User: How can a nanobody hold on to a protein surface where helices and a strand edge mix acidic, basic and oily side chains? The target is the 23S rRNA methyltransferase RlmH from Galactobacillus timonensis.

Target sequence: MIRIISCGRLKEKWMREGIAEYMKRIMPYEKIEMVEVDDEPAPQTNSDAENQQVKKIEGERLLRQIKPQEYVILLDLAGKEMDSIAFSGMLSDLHAHGCSRIDFVIGGSLGVSPDLIHRADYRWKLSVNTFPHTLCRILVLEQIYRAHRILAHEPYHK

Starting nanobody: QVQLQESGGGLVQAGGSLRLSCAASGRTSNMLMMGWFRQAPGKEREFVAAVTGLRGRTYYADSVKGRFTISRDNAKNTVFLQMNSLKPEDTAVYYCAGMSIDESSSVTAFRWYWGKGTQVTVSS

Reply: It has to cover oily groups while giving buried polar ones a partner. All structures and binding changes here are computed, and none is measured experimentally. Numbering runs sequentially along each chain, without an antibody scheme. Each mutant is compared with the incumbent, the best design so far.

User: What does W112V do in the nanobody's CDR3?

Reply: It underperforms in silico and is dropped. Valine offers much less surface than tryptophan, but neither design has a reliably modelled position on the target, so contacts cannot explain the loss.

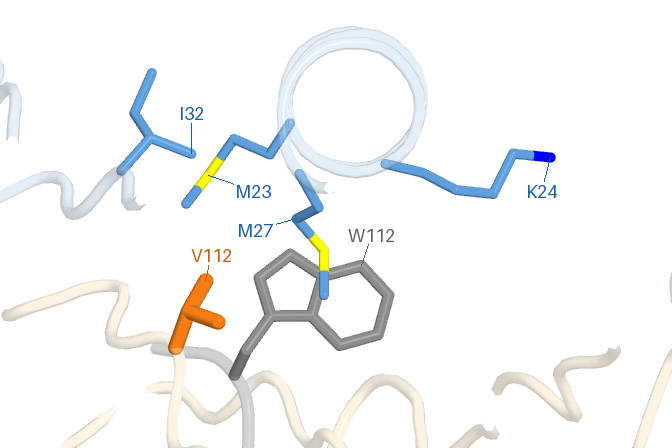
Close-up of W112V near target Met23, Lys24, Met27 and Ile32, with the old side chain gray, the new one orange and target residues blue. Only one of the repeated predictions is pictured each time, with dashes for its possible hydrogen bonds; only those that persist from model to model count as bonds in the text.

User: And Y59R+F110H, in CDR2 and CDR3?

Reply: Binding is predicted to be weaker, so the start stays. Both edits make aromatic positions more polar, but the binding mode remains uncertain and neither can be singled out.

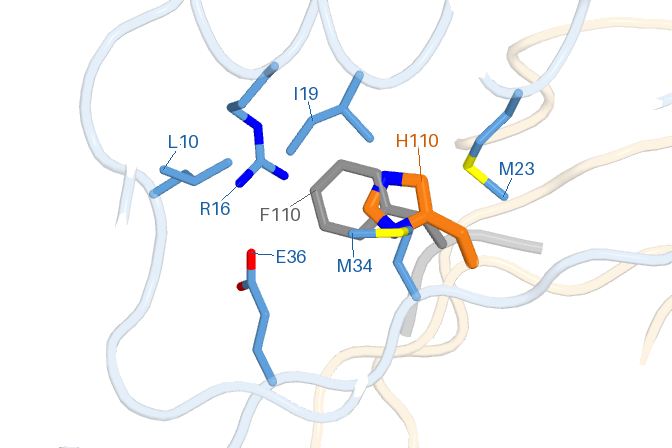
F110H with target Arg16, Ile19, Met23 and Met34.

User: What about T108S in CDR3?

Reply: This mutant outperforms the start in silico and becomes the incumbent. A defined binding mode emerges, with Ser108 against target Arg9 and hydrogen-bonded to target Glu36, including backbone to backbone. Losing a methyl may help the loop settle against the strand.

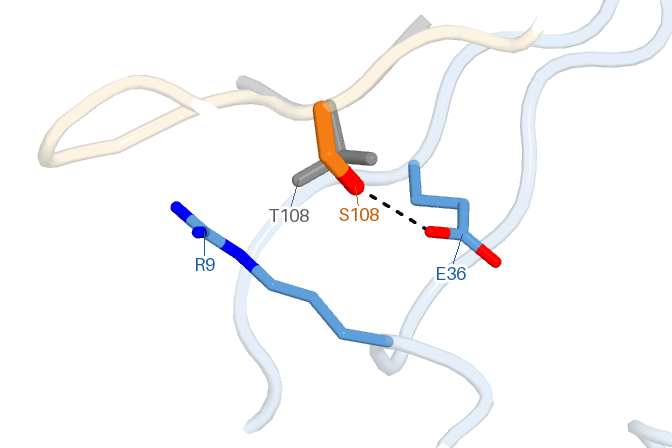
T108S with target Arg9 and Glu36.

User: How does F110W fare in the same loop?

Reply: It is predicted to bind more tightly and is kept. Like phenylalanine, Trp110 lies against target Arg16, Ile19, Met23 and Met34 and pairs with the Met34 backbone. It also hydrogen-bonds to target Glu36, while binder Ser108 shifts a hydrogen bond from Glu36 to Arg9. A large ring bearing a donor seems to suit this oily patch with an acidic rim.

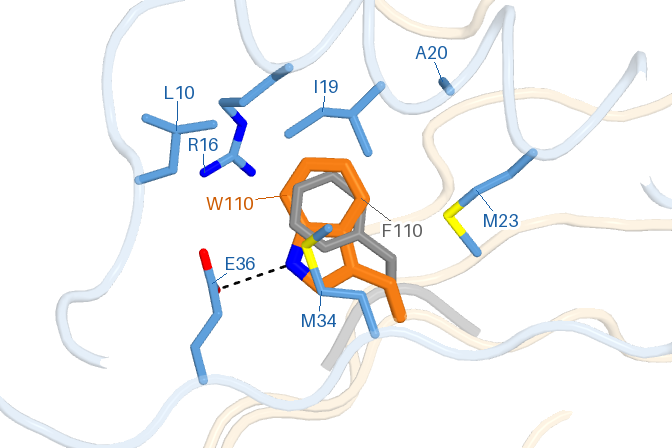
F110W with target Arg16, Ile19, Met23, Met34 and Glu36.

User: And S105M, also in CDR3?

Reply: Predicted binding hardly changes, and Ser105 stays. Either residue reaches target Arg9 through its backbone, which may make the side chain unimportant. Elsewhere, binder Glu103 gains a salt bridge to target Arg16, while binder Arg111 loses contact with target Glu33.

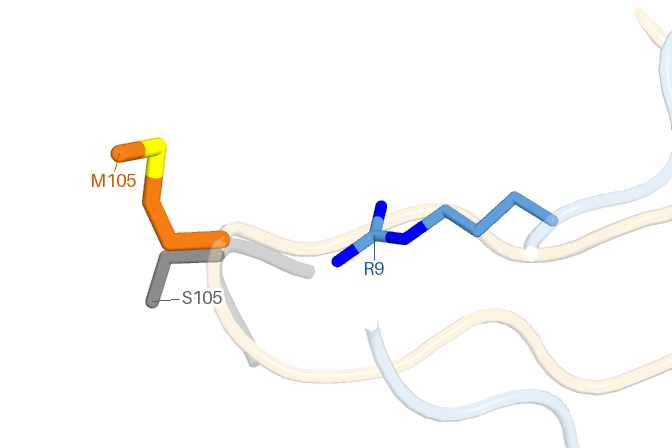
S105M with target Arg9.

User: What comes of T52S+W110Y?

Reply: The pair ties with the incumbent in silico and is set aside. In CDR2, Ser52 grazes target Glu17, where threonine has no lasting contact. Tyr110 keeps tryptophan's contacts, its hydroxyl presumably serving as the donor to target Glu36.

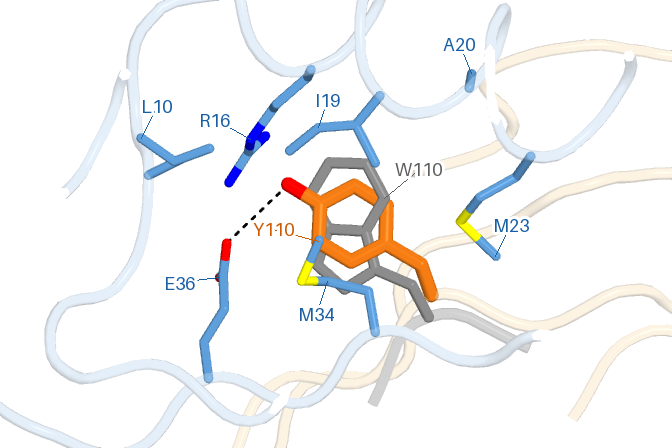
W110Y with target Arg16, Ile19, Met23, Met34 and Glu36.

User: What does A109I do in CDR3?

Reply: Tighter binding is predicted, and Ile109 is carried forward. Alanine only brushes target Met34 and Val35, and isoleucine adds a light touch on Glu33. Its branched side chain may favor a strand-like backbone, but such faint contacts explain little.

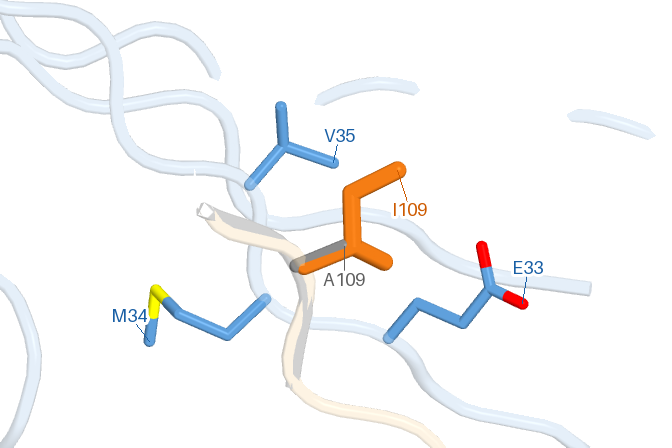
A109I with target Glu33, Met34 and Val35.

User: And nearby V107I?

Reply: It makes no appreciable difference in silico, so Val107 remains. Valine skims target Arg9, Val35, Glu36, Val37 and Gln65, whereas isoleucine rests on Gln65 alone. Binder Ser108 also swaps a hydrogen bond from Arg9 to Glu36, so contacts appear mostly to be exchanged.

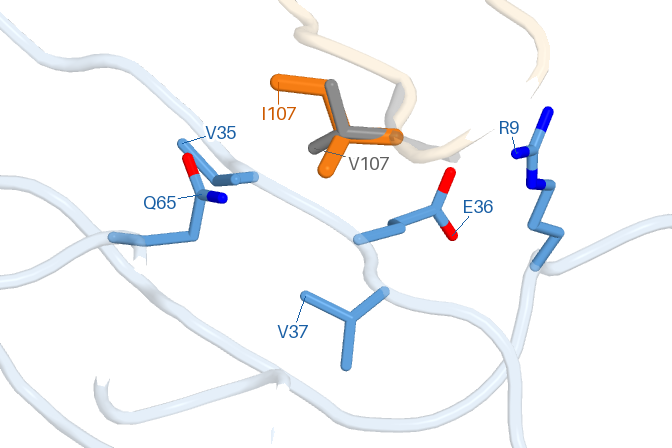
V107I with target Arg9, Val35, Glu36, Val37 and Gln65.

User: What happens with M33A+W112F?

Reply: This mutant is predicted to bind much more weakly and is discarded. In CDR1, Met33 covers target Ala20 and Lys24, which alanine fails to reach. Trp112 lies against target Lys24 and Met27, while phenylalanine meets Met23 and Met27. Uncovering the helix, including lysine's hydrocarbon stem, is a plausible cause, though the edits' shares are unknown.

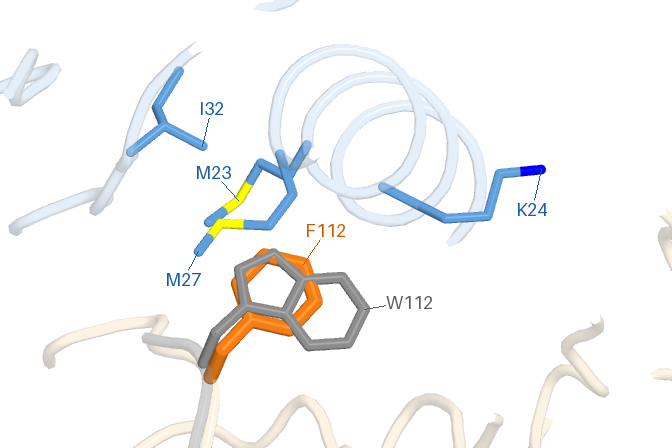
W112F with target Met23, Lys24, Met27 and Ile32.

User: How about T52S+R55S in CDR2?

Reply: Together they outperform the incumbent in silico, and both are kept. Arg55's salt bridge to target Glu17 gives way to hydrogen bonds from both serines. Binder Leu54 now meets target Arg16, and binder Tyr59 meets Glu21 and Lys24. Smaller side chains may let the loop sit closer. T52S brought no gain alongside W110Y, but R55S is never tested alone.

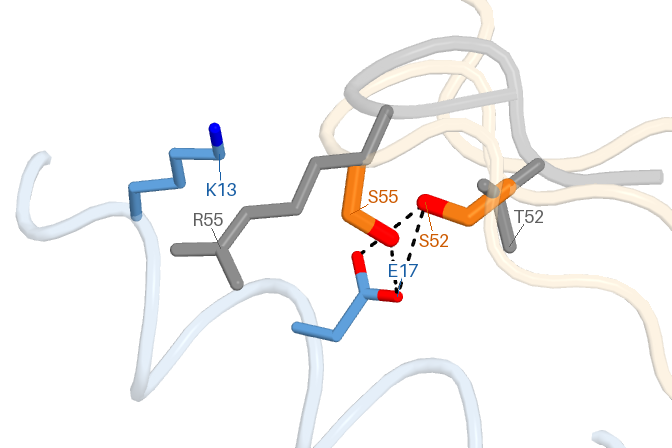
R55S and T52S with target Lys13 and Glu17.

User: What does I109Y change?

Reply: Very little in predicted binding, so Ile109 stays. Isoleucine now rests on target Glu33 and Val35. Tyrosine keeps Val35 and trades Glu33 for a hydrogen bond to Gln65, apparently an even exchange.

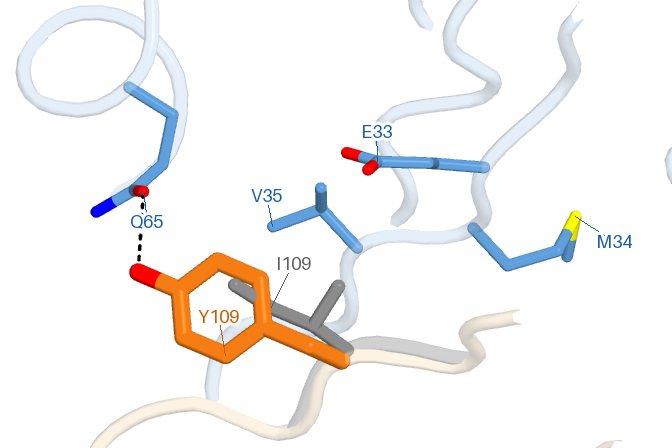
I109Y with target Glu33, Met34, Val35 and Gln65.

User: And W110Y by itself?

Reply: It is level with the incumbent in silico, and Trp110 is retained. Tyrosine loses target Leu10 and Arg16 but keeps Ile19, Met23, the Met34 backbone pairing and the Glu36 hydrogen bond. That suggests the donor matters more than the extra ring.

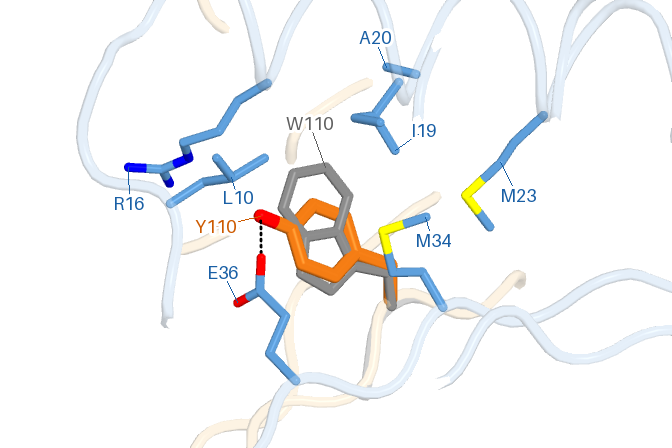
W110Y with target Leu10, Arg16, Ile19, Met23, Met34 and Glu36.

User: What about Y59R+E103D?

Reply: Weaker binding is predicted, and neither edit is kept. Tyr59 hydrogen-bonds to target Glu17 and lies against Glu21 and Lys24. Arginine forms a salt bridge with Glu21 but brings positive charge near Lys24. In CDR3, residue 103 only grazes target Arg9 either way, although binder Ser104 and Ser108 lose hydrogen bonds to it and Ser106 gains one. Repulsion may contribute, but Y59R is never isolated.

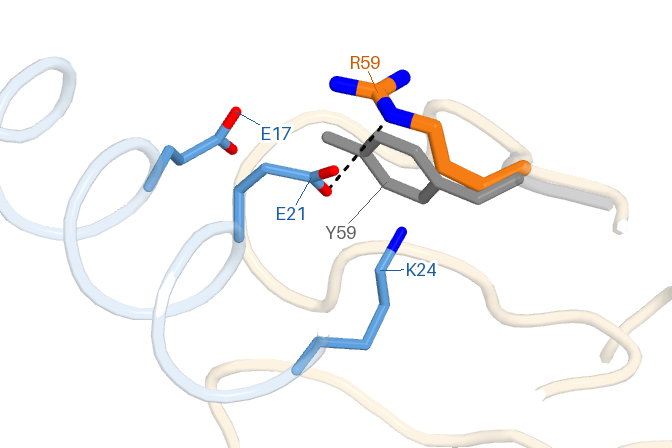
Y59R with target Glu17, Glu21 and Lys24.

User: And S52G+Y59D?

Reply: Predicted binding is about the same, and the incumbent stands. Gly52 gives up serine's hydrogen bond to target Glu17, while the backbone of binder Ser55 gains one. Asp59 replaces tyrosine's contacts with a salt bridge to target Lys24, close to the like-charged Glu21. Gains and losses may cancel.

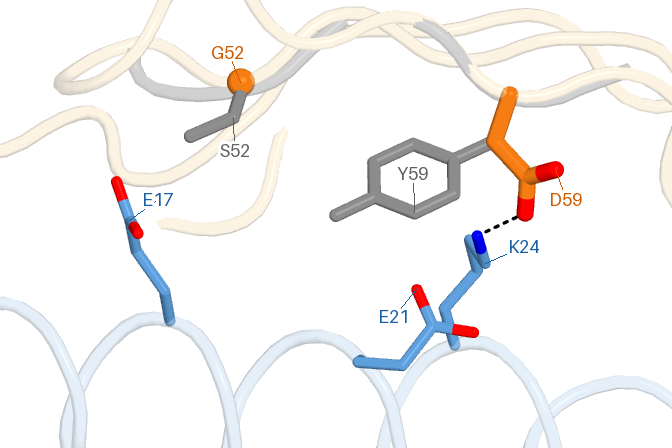
Y59D and S52G with target Glu17, Glu21 and Lys24.

User: What does M99L+S106E do in CDR3?

Reply: It outperforms the incumbent in silico and replaces it. Leu99 covers target Ala20 and Met23, as methionine does. Ser106 only brushes target Arg9 and Glu36 to Asp38, whereas Glu106 hydrogen-bonds to Arg9 through its backbone. Binder Trp112 gains contact with target Met23 and a hydrogen bond to its backbone, while binder Tyr59 leaves Lys24. The loop may be better seated, but neither edit can take sole credit.

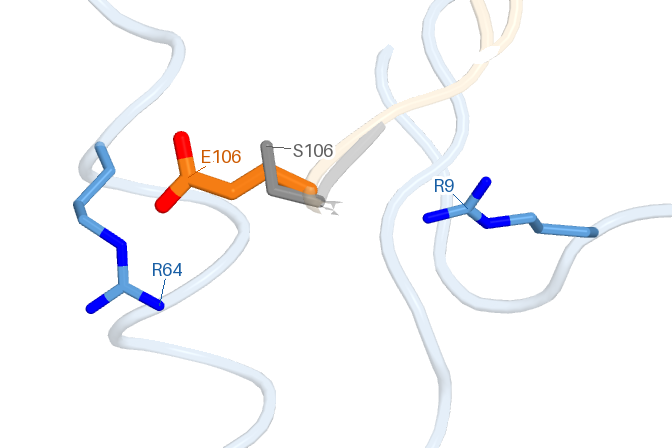
S106E with target Arg9 and Arg64.

User: Which design is best overall?

Reply: That last mutant, T52S+R55S+M99L+S106E+T108S+A109I+F110W relative to the start. It is predicted to bind far more tightly, with a confidently modelled interface.

Final nanobody: QVQLQESGGGLVQAGGSLRLSCAASGRTSNMLMMGWFRQAPGKEREFVAAVSGLSGRTYYADSVKGRFTISRDNAKNTVFLQMNSLKPEDTAVYYCAGLSIDESSEVSIWRWYWGKGTQVTVSS

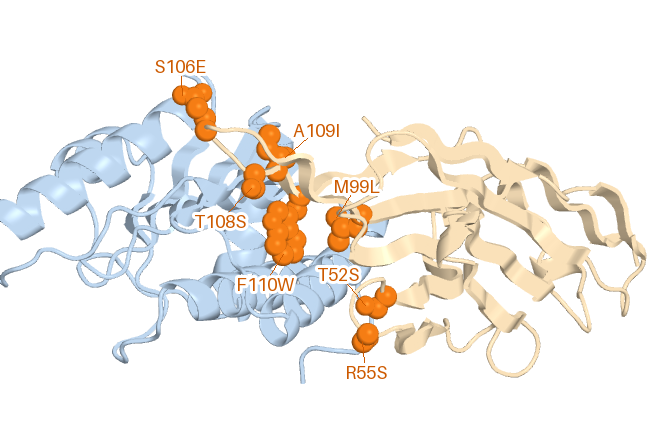
The whole final complex, with the target pale blue, the binder pale orange and side chains that differ from the start as orange spheres.

User: So what does this target want from a binder?

Reply: The predictions favor a CDR3 that pairs with the target strand at Met34 and Glu36 and offers backbone hydrogen bonds to Arg9. On the binder, that means serine at 108, something larger than alanine at 109, and an aromatic donor, tryptophan or tyrosine, at 110.

They also favor covering the target helix from Ala20 to Met27 with hydrophobic side chains: binder Met33, Leu99 and Trp112, supported by framework Phe37, Phe47 and Trp114. In CDR2, small polar residues suit target Glu17. Avoid shrinking Trp112, particularly together with Met33, and be wary of arginine at binder position 59, where target Glu21 and Lys24 put a like charge beside either sign.